User: What is the target, and where does the binder sit?

Expert: It is a bacterial SWIM zinc finger family protein, possibly just one domain. A nanobody covers a site made of helix, strands and loops, with both hydrophobic and charged side chains. Every binding outcome here comes from a computed assessment of a modelled complex, with nothing measured.

User: Here are the sequences, each numbered sequentially, without an antibody scheme.

Target: MPAFTPEQIASLAPDAASLKAANGLTNPGKWPLLHASEQALWGHCQGSGKTPYQTAVELHEPAFKCTCPSRKFPCKHGLALLLLHAQRSELFTPAEAPD

Starting nanobody: QVQLVESGGGLVQAGGSLRLSCAASGATSSLLAMTWFRQAPGKEREFVAAVYWSDGSTTYLPSVKGRFTISRDNAKNTVYLQMSSLKPEDTAVYYCGGWADVPSWSGGYRLYWGQGTQVTVSS

Modelled complex:
């Protein structure tokens, strides 16, 4: 089964702070929307107030996209999406990514 | 779409220095950041250092901070890792990574990898 392990996900983090922040975002309550397909994960992550950040991961590359203003690669939301899927894949509803 | 070639690895005594190079080619205008990772035998790959195109900022693995310096040569699309005060624990294959825009996915980005260069630090 081609899934990312927590160790593989950690190896993508640009620094320890990003990984720590991503682990803090694996609370499902921060994600009003979580979807998966064979090719991608995507969801919305509640940020500091207004509109949730829209985050997606294309699993082959992998490739990342997020509406957050982060300048780190990948951002904590993309890492969190991978971690959450590795930990709690049952929370992801089957769907195609919007874009 | 981006190719990365590492060089500069080799055998060096503990306390010594070594400079690694990573030359980027291809769609280099899409680069957003370049990184160094390392993988010792039997261990997971770990982040070592990064430099970001947007503001030139750098980040380091705590255990190498103060000993390793990442720098870039904008004219050549080349990044260096100057390693000093080397320890046997630094022995690993060092990989260059490059984060770049994905043309077919607006706002998307991915990581390209080099093939690695061996660094061996003997005591």
């Amino acid at each position: 089964m081609p899934a990312f392990t927590p160790e593989q996900i950690a190896s993508l983090a640009p620094d320890a702070a990003s990984l720590k922040a991503a682990n803090g975002l694996t609370n499902p309550g921060k994600w009003p929307l979580l979807h998966a397909s064979e090719q991608a994960l995507w969801g919305h992550c509640q940020g500091s107030g207004k509109t949730p950040y829209q985050t997606a991961v294309e699993l082959h590359e992998p490739a990342f996209k997020c509406t957050c203003p982060s300048r780190k690669f990948p951002c904590k939301h993309g890492l969190a999406l991978l971690l959450l899927h590795a930990q709690r894949s049952e929370l992801f509803t089957p769907a195609e990514a919007p874009d | 779409q981006v190719q990365l070639v590492e060089s500069g690895g080799g055998l060096v005594q503990a306390g010594g220095s070594l400079r690694l190079s990573c030359a980027a080619s291809g769609a280099t205008s899409s680069l957003l950041a370049m990184t160094w990772f390392r993988q010792a035998p039997g261990k997971e790959r770990e982040f070592v250092a990064a430099v970001y195109w947007s503001d030139g900022s750098t980040t380091y693995l705590p255990s190498v901070k103060g000993r390793f310096t990442i720098s870039r040569d904008n004219a050549k699309n080349t990044v260096y890792l100057q390693m000093s005060s080397l320890k046997p624990e630094d022995t690993a294959v060092y990989y260059c990574g490059g984060w770049a825009d994905v043309p077919s996915w607006s706002g998307g980005y991915r990581l390209y990898w080099g093939q690695g260069t061996q660094v061996t630090v003997s005591s």

The first trial mutates the nanobody's tryptophan 99 to phenylalanine, in CDR3. What happens?

Expert: Predicted affinity decreases. Trp99 lies against target Phe64, Phe73 and Pro74 and hydrogen-bonds to Phe73's backbone. Phenylalanine, smaller and lacking the ring NH, keeps only the Phe73 packing. Contacts shift elsewhere too, and the starting sequence remains the working design.

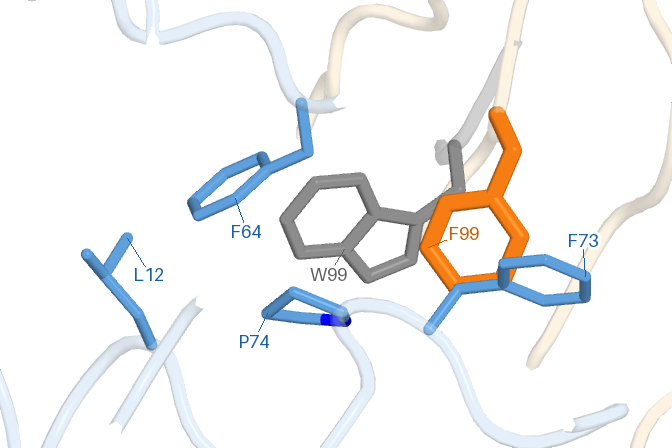
Tryptophan 99 to phenylalanine near Phe64, Phe73 and Pro74, with the old side chain gray, the new orange and target residues blue. Only one of the repeated predictions is pictured each time, with dashes for its possible hydrogen bonds; the discussion ignores those that don't recur across predictions.

User: What about tyrosine 52 to asparagine, in CDR2?

Expert: This is expected to enhance affinity, and it joins the working design. Packing against target Phe73 gives way to a hydrogen bond with the backbone of target Arg71. A short amide may suit that loop's edge better.

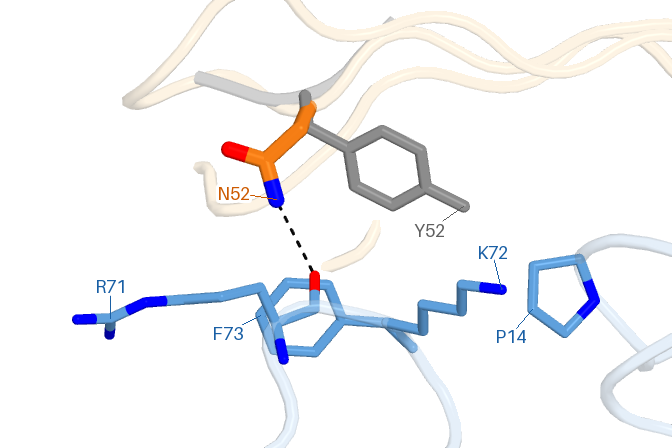
Tyrosine 52 to asparagine, with target Arg71 and Phe73.

User: And aspartate 55 to methionine, also in CDR2?

Expert: Predicted affinity is essentially unchanged. The aspartate has no stable contact, while methionine rests against target Arg71 without evident benefit. Asp55 stays.

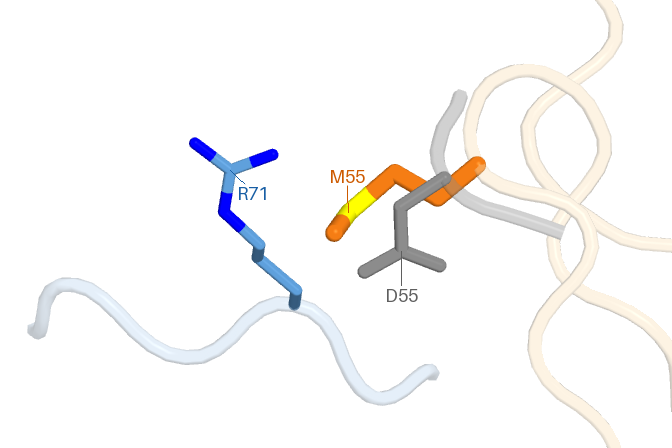
Aspartate 55 to methionine, with target Arg71.

User: Glycine 107 to tryptophan with tyrosine 109 to phenylalanine, in CDR3?

Expert: Predicted affinity decreases sharply, and both are rejected. Gly107 grazes target Phe64 and Lys65, while Tyr109 contacts target Phe64, Phe73, Pro74 and Cys75. The mutant cannot be placed reliably, so its contacts offer no explanation.

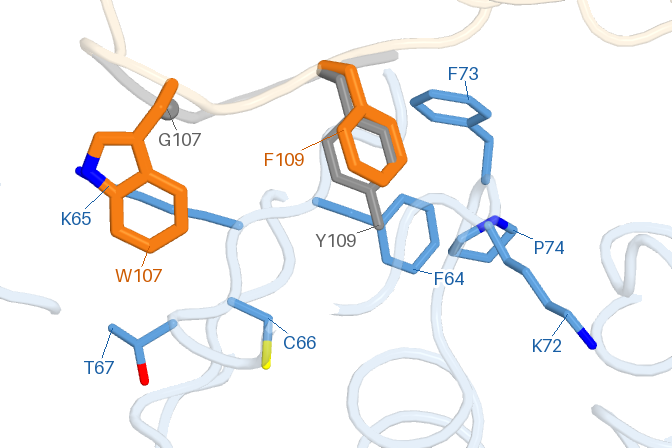
Glycine 107 to tryptophan and tyrosine 109 to phenylalanine, with target Phe64, Lys65 and Phe73.

User: Threonine 59 to serine in CDR2, with aspartate 101 to proline in CDR3?

Expert: Predicted affinity increases, so both enter the working design. Like threonine, serine hydrogen-bonds to the backbone of target Pro14 and touches Asp15. Neither residue at 101 has a lasting contact, and binder Ala33 leaves target Phe73. The contacts don't explain the gain, and neither mutation can be credited alone.

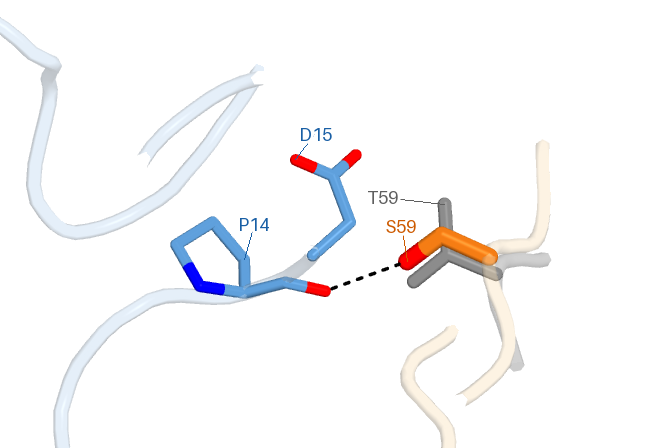
Threonine 59 to serine, with target Pro14 and Asp15.

User: Serine 106 to leucine, in CDR3?

Expert: It is expected to reduce affinity and is dropped. Leucine keeps the main-chain hydrogen bond to target Lys65 and spreads over the strands around Ala56 and Ala63. However, binder Trp105 loses those alanines, and binder Ser59 its hydrogen bond. Leucine seems to displace its neighbour.

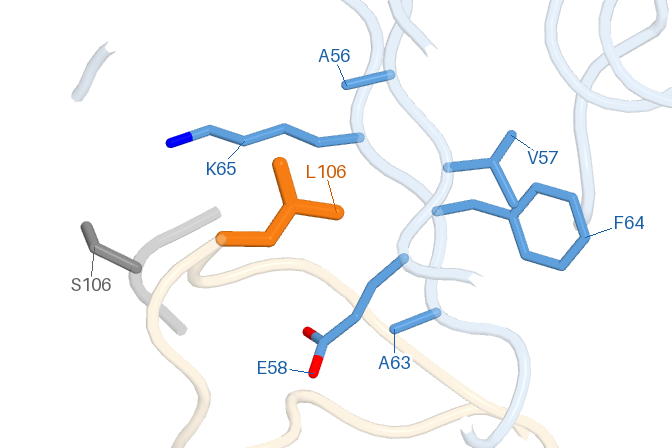
Serine 106 to leucine near target Ala56, Ala63 and Lys65, with the old binder overlaid on the new pose.

User: Tyrosine 109 to leucine?

Expert: Predicted affinity decreases, so Tyr109 stays. The backbone pairing with target Phe64 and the Phe73 contact survive, but packing against Phe64 and Pro74 goes, as does the hydrogen bond to Cys75's backbone. Leucine probably covers this patch less well than a flat ring.

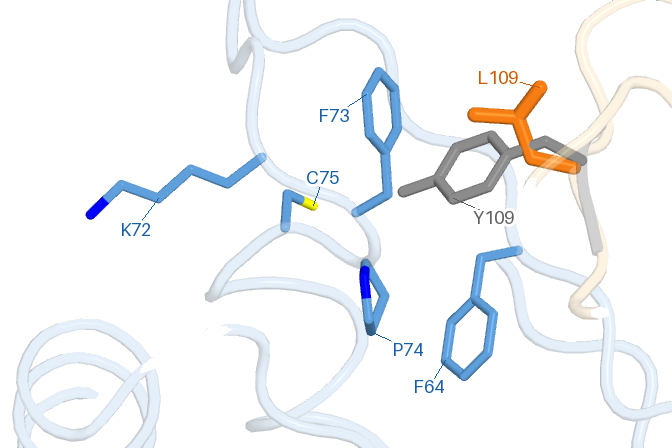
Tyrosine 109 to leucine, with target Phe64, Phe73, Pro74 and Cys75.

User: Serine 106 to alanine?

Expert: Predicted affinity holds steady, and serine remains. The bond to target Lys65 uses the binder's main chain, so the hydroxyl appears dispensable.

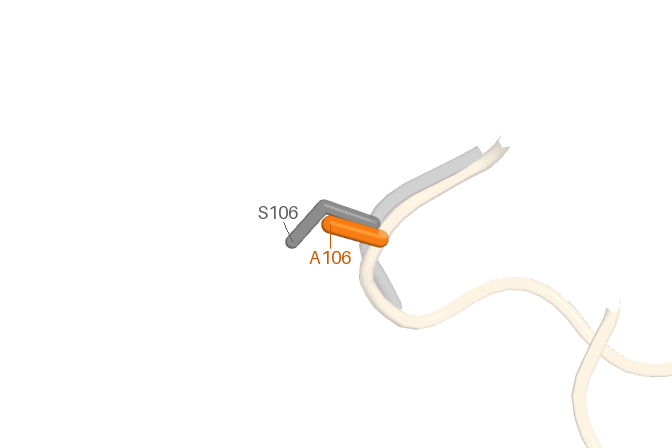
Serine 106 to alanine, with no target residue close enough to draw.

User: Tyrosine 109 to phenylalanine by itself?

Expert: No real change in affinity is predicted, and tyrosine is kept. Phenylalanine loses the hydrogen bond to target Cys75 but preserves the backbone pairing and the packing against Phe64, Phe73 and Pro74. The ring seems to matter more than the hydroxyl. This also points to Trp107 in the earlier double mutation, though it is never tried alone.

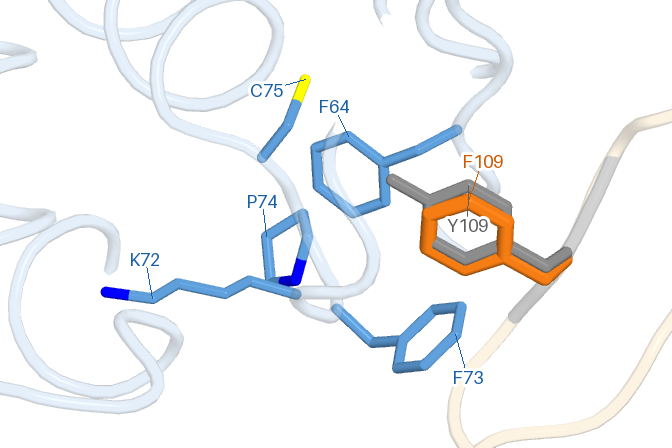
Tyrosine 109 to phenylalanine, with target Phe64, Phe73, Pro74 and Cys75.

User: Serine 106 to threonine?

Expert: Predicted affinity stays level. The extra methyl adds no contact, and the main chain still bonds to target Lys65. The working design keeps serine.

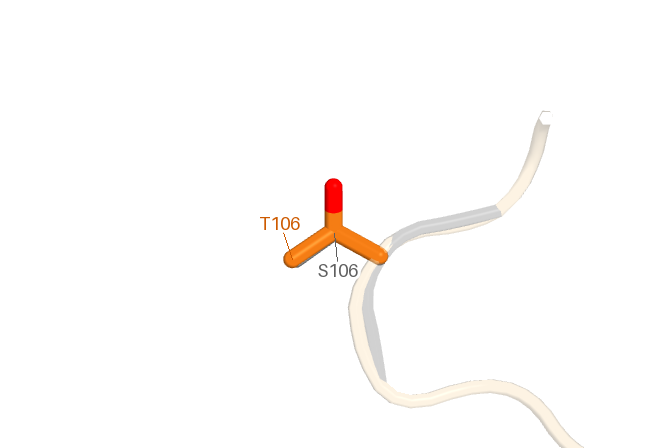
Serine 106 to threonine, with no target residue near enough to show.

User: Leucine 32 to phenylalanine in CDR1, with arginine 110 to histidine in CDR3?

Expert: The pair is expected to reduce affinity and is set aside. Either residue at 32 touches target Phe73. Histidine stays against target Glu61 and Ala63, but a hydrogen bond replaces arginine's salt bridge to Glu61. Losing that charge pairing is a plausible cause, though Phe32 may contribute.

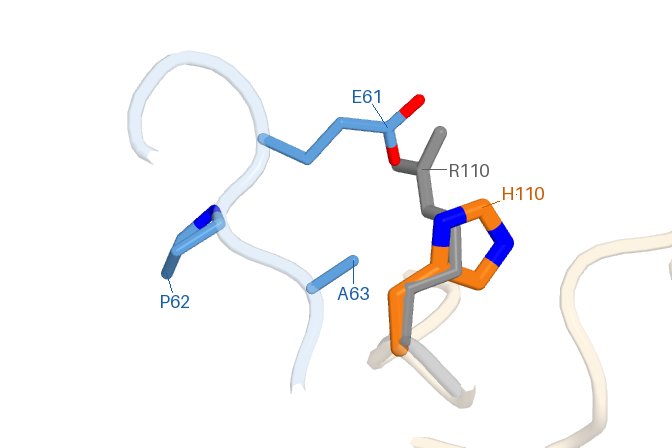
Arginine 110 to histidine, with target Glu61 and Ala63.

User: Serine 59 to glycine?

Expert: Predicted affinity is about the same, and Ser59 stays. Glycine only brushes target Pro14 and Asp15, so serine's hydrogen bond to Pro14 apparently contributes little.

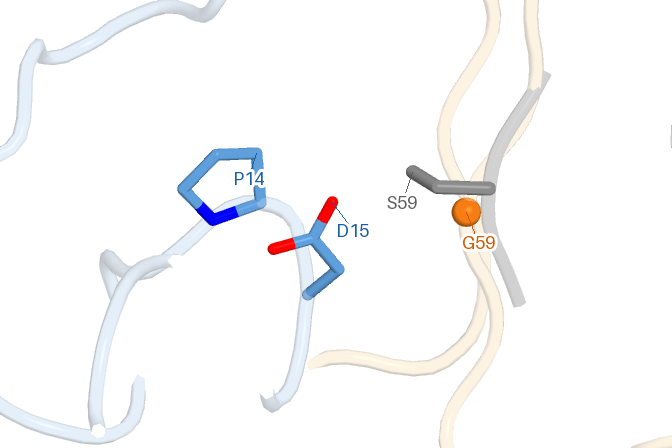
Serine 59 to glycine, with target Pro14 and Asp15.

User: Serine 59 to arginine?

Expert: Predicted affinity decreases, so it is discarded. Arginine gives up the Pro14 bond, forms a salt bridge with target Asp15 and reaches target Lys72. Since glycine also lacks that bond, bulk or a positive charge beside Lys72 is the likelier problem.

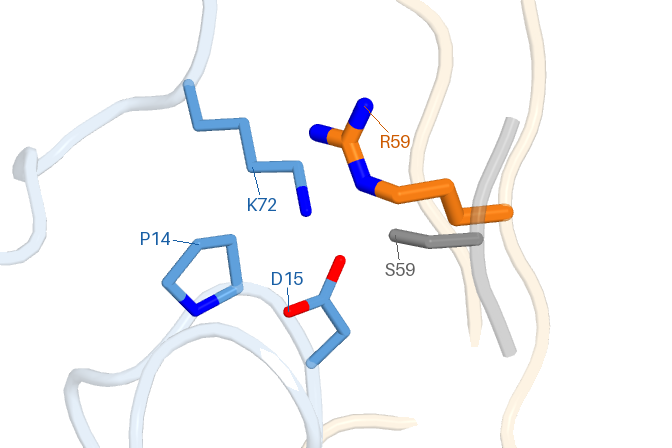
Serine 59 to arginine, with target Pro14, Asp15 and Lys72.

User: Tryptophan 105 to isoleucine, in CDR3?

Expert: This mutation is expected to reduce affinity, and Trp105 is retained. Its broad ring covers target Ala56, Glu58, Ala63, Phe64 and Lys65, whereas isoleucine merely skims Ala63 and Lys65. Hydrophobicity without that breadth seems insufficient.

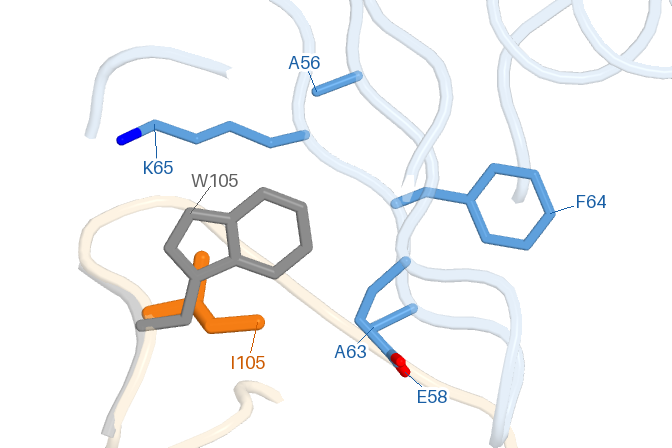
Tryptophan 105 to isoleucine, with target Ala56, Glu58, Ala63, Phe64 and Lys65.

User: Aspartate 55 to methionine, on the current working design?

Expert: Now predicted affinity increases, and the mutation is carried forward. With Ser59 and Pro101 present, Asp55 forms a salt bridge with target Arg71. Methionine trades it for packing against that arginine, and binder Phe47 gains contact with target Ser11. Methionine reaches Arg71 in both trials, so the benefit seems to depend on the surrounding sequence.

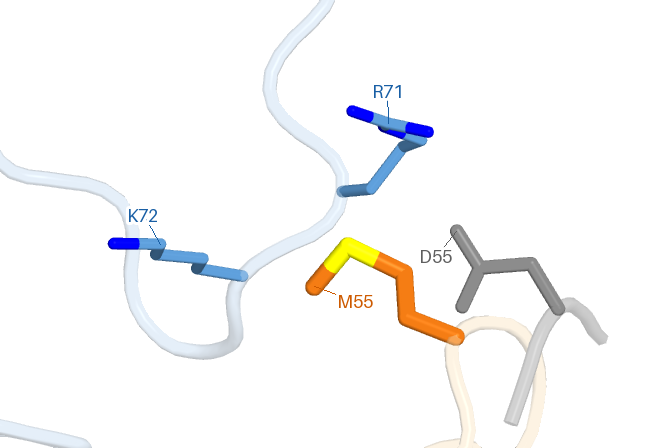
Aspartate 55 to methionine, with target Arg71 and Lys72.

User: Glycine 108 to phenylalanine with arginine 110 to asparagine, in CDR3?

Expert: Predicted affinity decreases steeply, and neither is kept. Where glycine hardly meets the target, phenylalanine covers its Ala56, Ala63, Phe64 and Lys65, while binder Trp105 loses Ala56 and Phe64. Asparagine turns the salt bridge with target Glu61 into a hydrogen bond. Both changes may hurt.

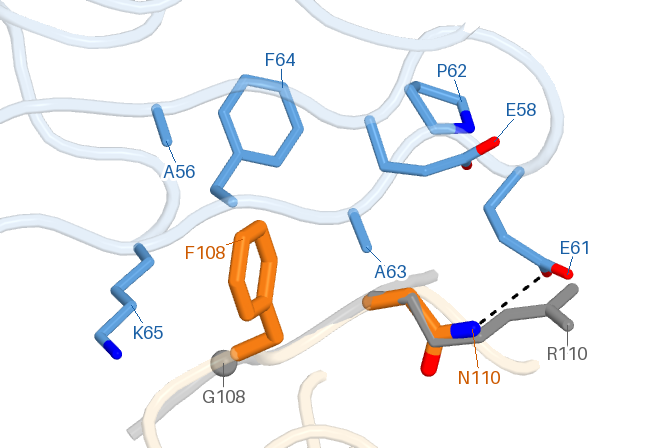
Glycine 108 to phenylalanine and arginine 110 to asparagine, with target Ala56, Glu61 and Phe64.

User: Glycine 108 to tyrosine?

Expert: A decrease in affinity is predicted, so glycine stays. Tyrosine covers the same surface as phenylalanine. In both trials, binder Trp105 loses target Ala56 and Phe64, and binder Phe47 loses target Ser11. A ring here probably competes with Trp105 for room.

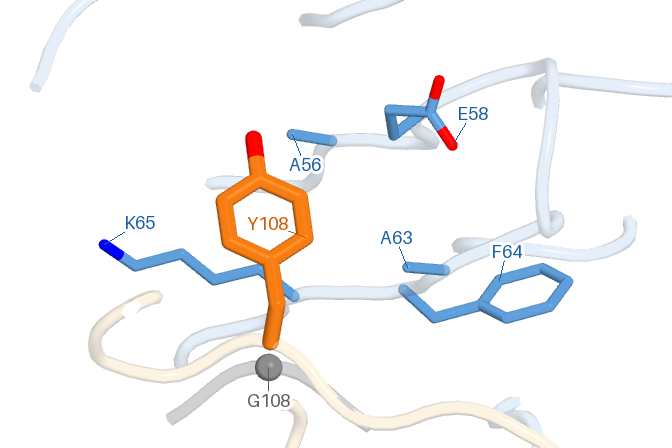
Glycine 108 to tyrosine, with target Ala56, Ala63, Phe64 and Lys65.

User: Serine 54 to glycine in CDR2, with valine 102 to isoleucine in CDR3?

Expert: Predicted affinity hardly moves, and the pair is left out. Position 54 has no persistent contact either way, and 102 remains at the fringe of target Ala63. Binder Trp99 loses its hydrogen bond to target Phe73 without evident net cost.

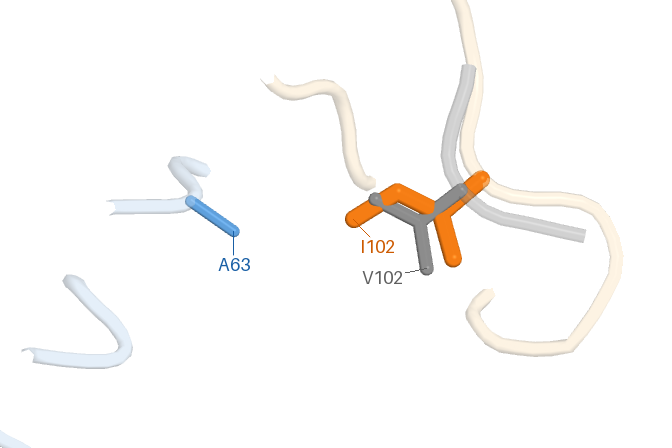
Valine 102 to isoleucine, with target Ala63.

User: Serine 106 to proline?

Expert: It is expected to leave affinity much as it is, and serine stays. The main-chain bond to target Lys65 persists, presumably through the carbonyl, since proline has no backbone NH.

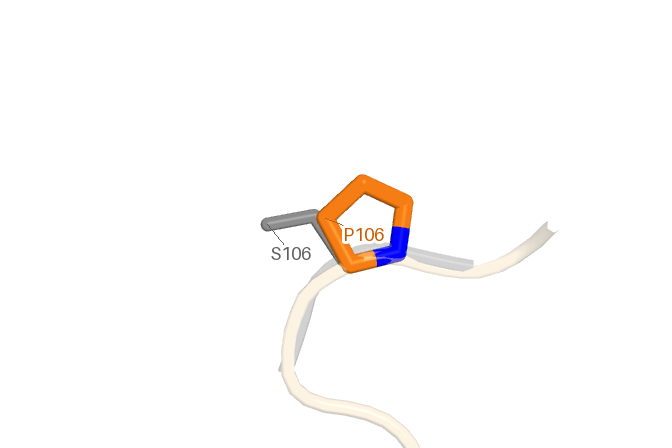
Serine 106 to proline, with no target residue within drawing range.

User: Which design is best overall?

Expert: The working design with Asn52, Met55, Ser59 and Pro101. Its predicted affinity is far higher than the starting nanobody's, and its interface is modelled with confidence.

Final nanobody: QVQLVESGGGLVQAGGSLRLSCAASGATSSLLAMTWFRQAPGKEREFVAAVNWSMGSTSYLPSVKGRFTISRDNAKNTVYLQMSSLKPEDTAVYYCGGWAPVPSWSGGYRLYWGQGTQVTVSS

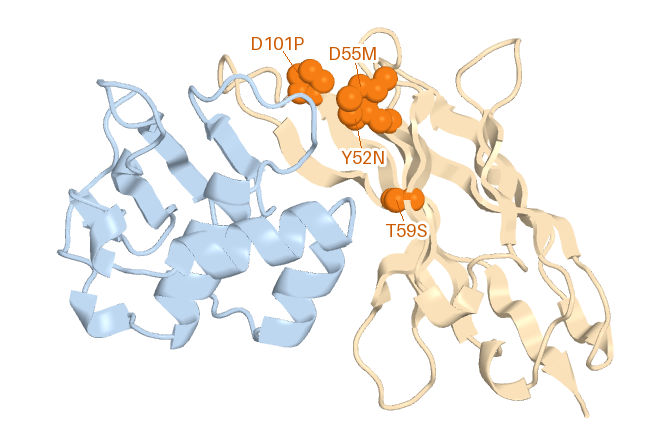
The final complex, with the target pale blue, the binder pale orange and side chains differing from the start as orange spheres.

User: What does this target want from a binder?

Expert: The predictions favor large aromatic side chains in CDR3: tryptophan at 99 and tyrosine or phenylalanine at 109 against target Phe64, Phe73 and Pro74, and tryptophan at 105 across the strands. Arginine at 110, paired with target Glu61, looks preferable, though it is only replaced alongside other mutations.

In CDR2, they favor asparagine at 52 and, in the final context, methionine at 55, both meeting target Arg71. Serine at 59 and proline at 101 are favored as a pair.

Small residues suit the positions nearby: serine or glycine at 59, serine, alanine, threonine or proline at 106, and glycine at 108 and probably 107. The predictions argue against arginine at 59, against shrinking the key rings, and against bulk that gains contacts by pushing Trp105 aside.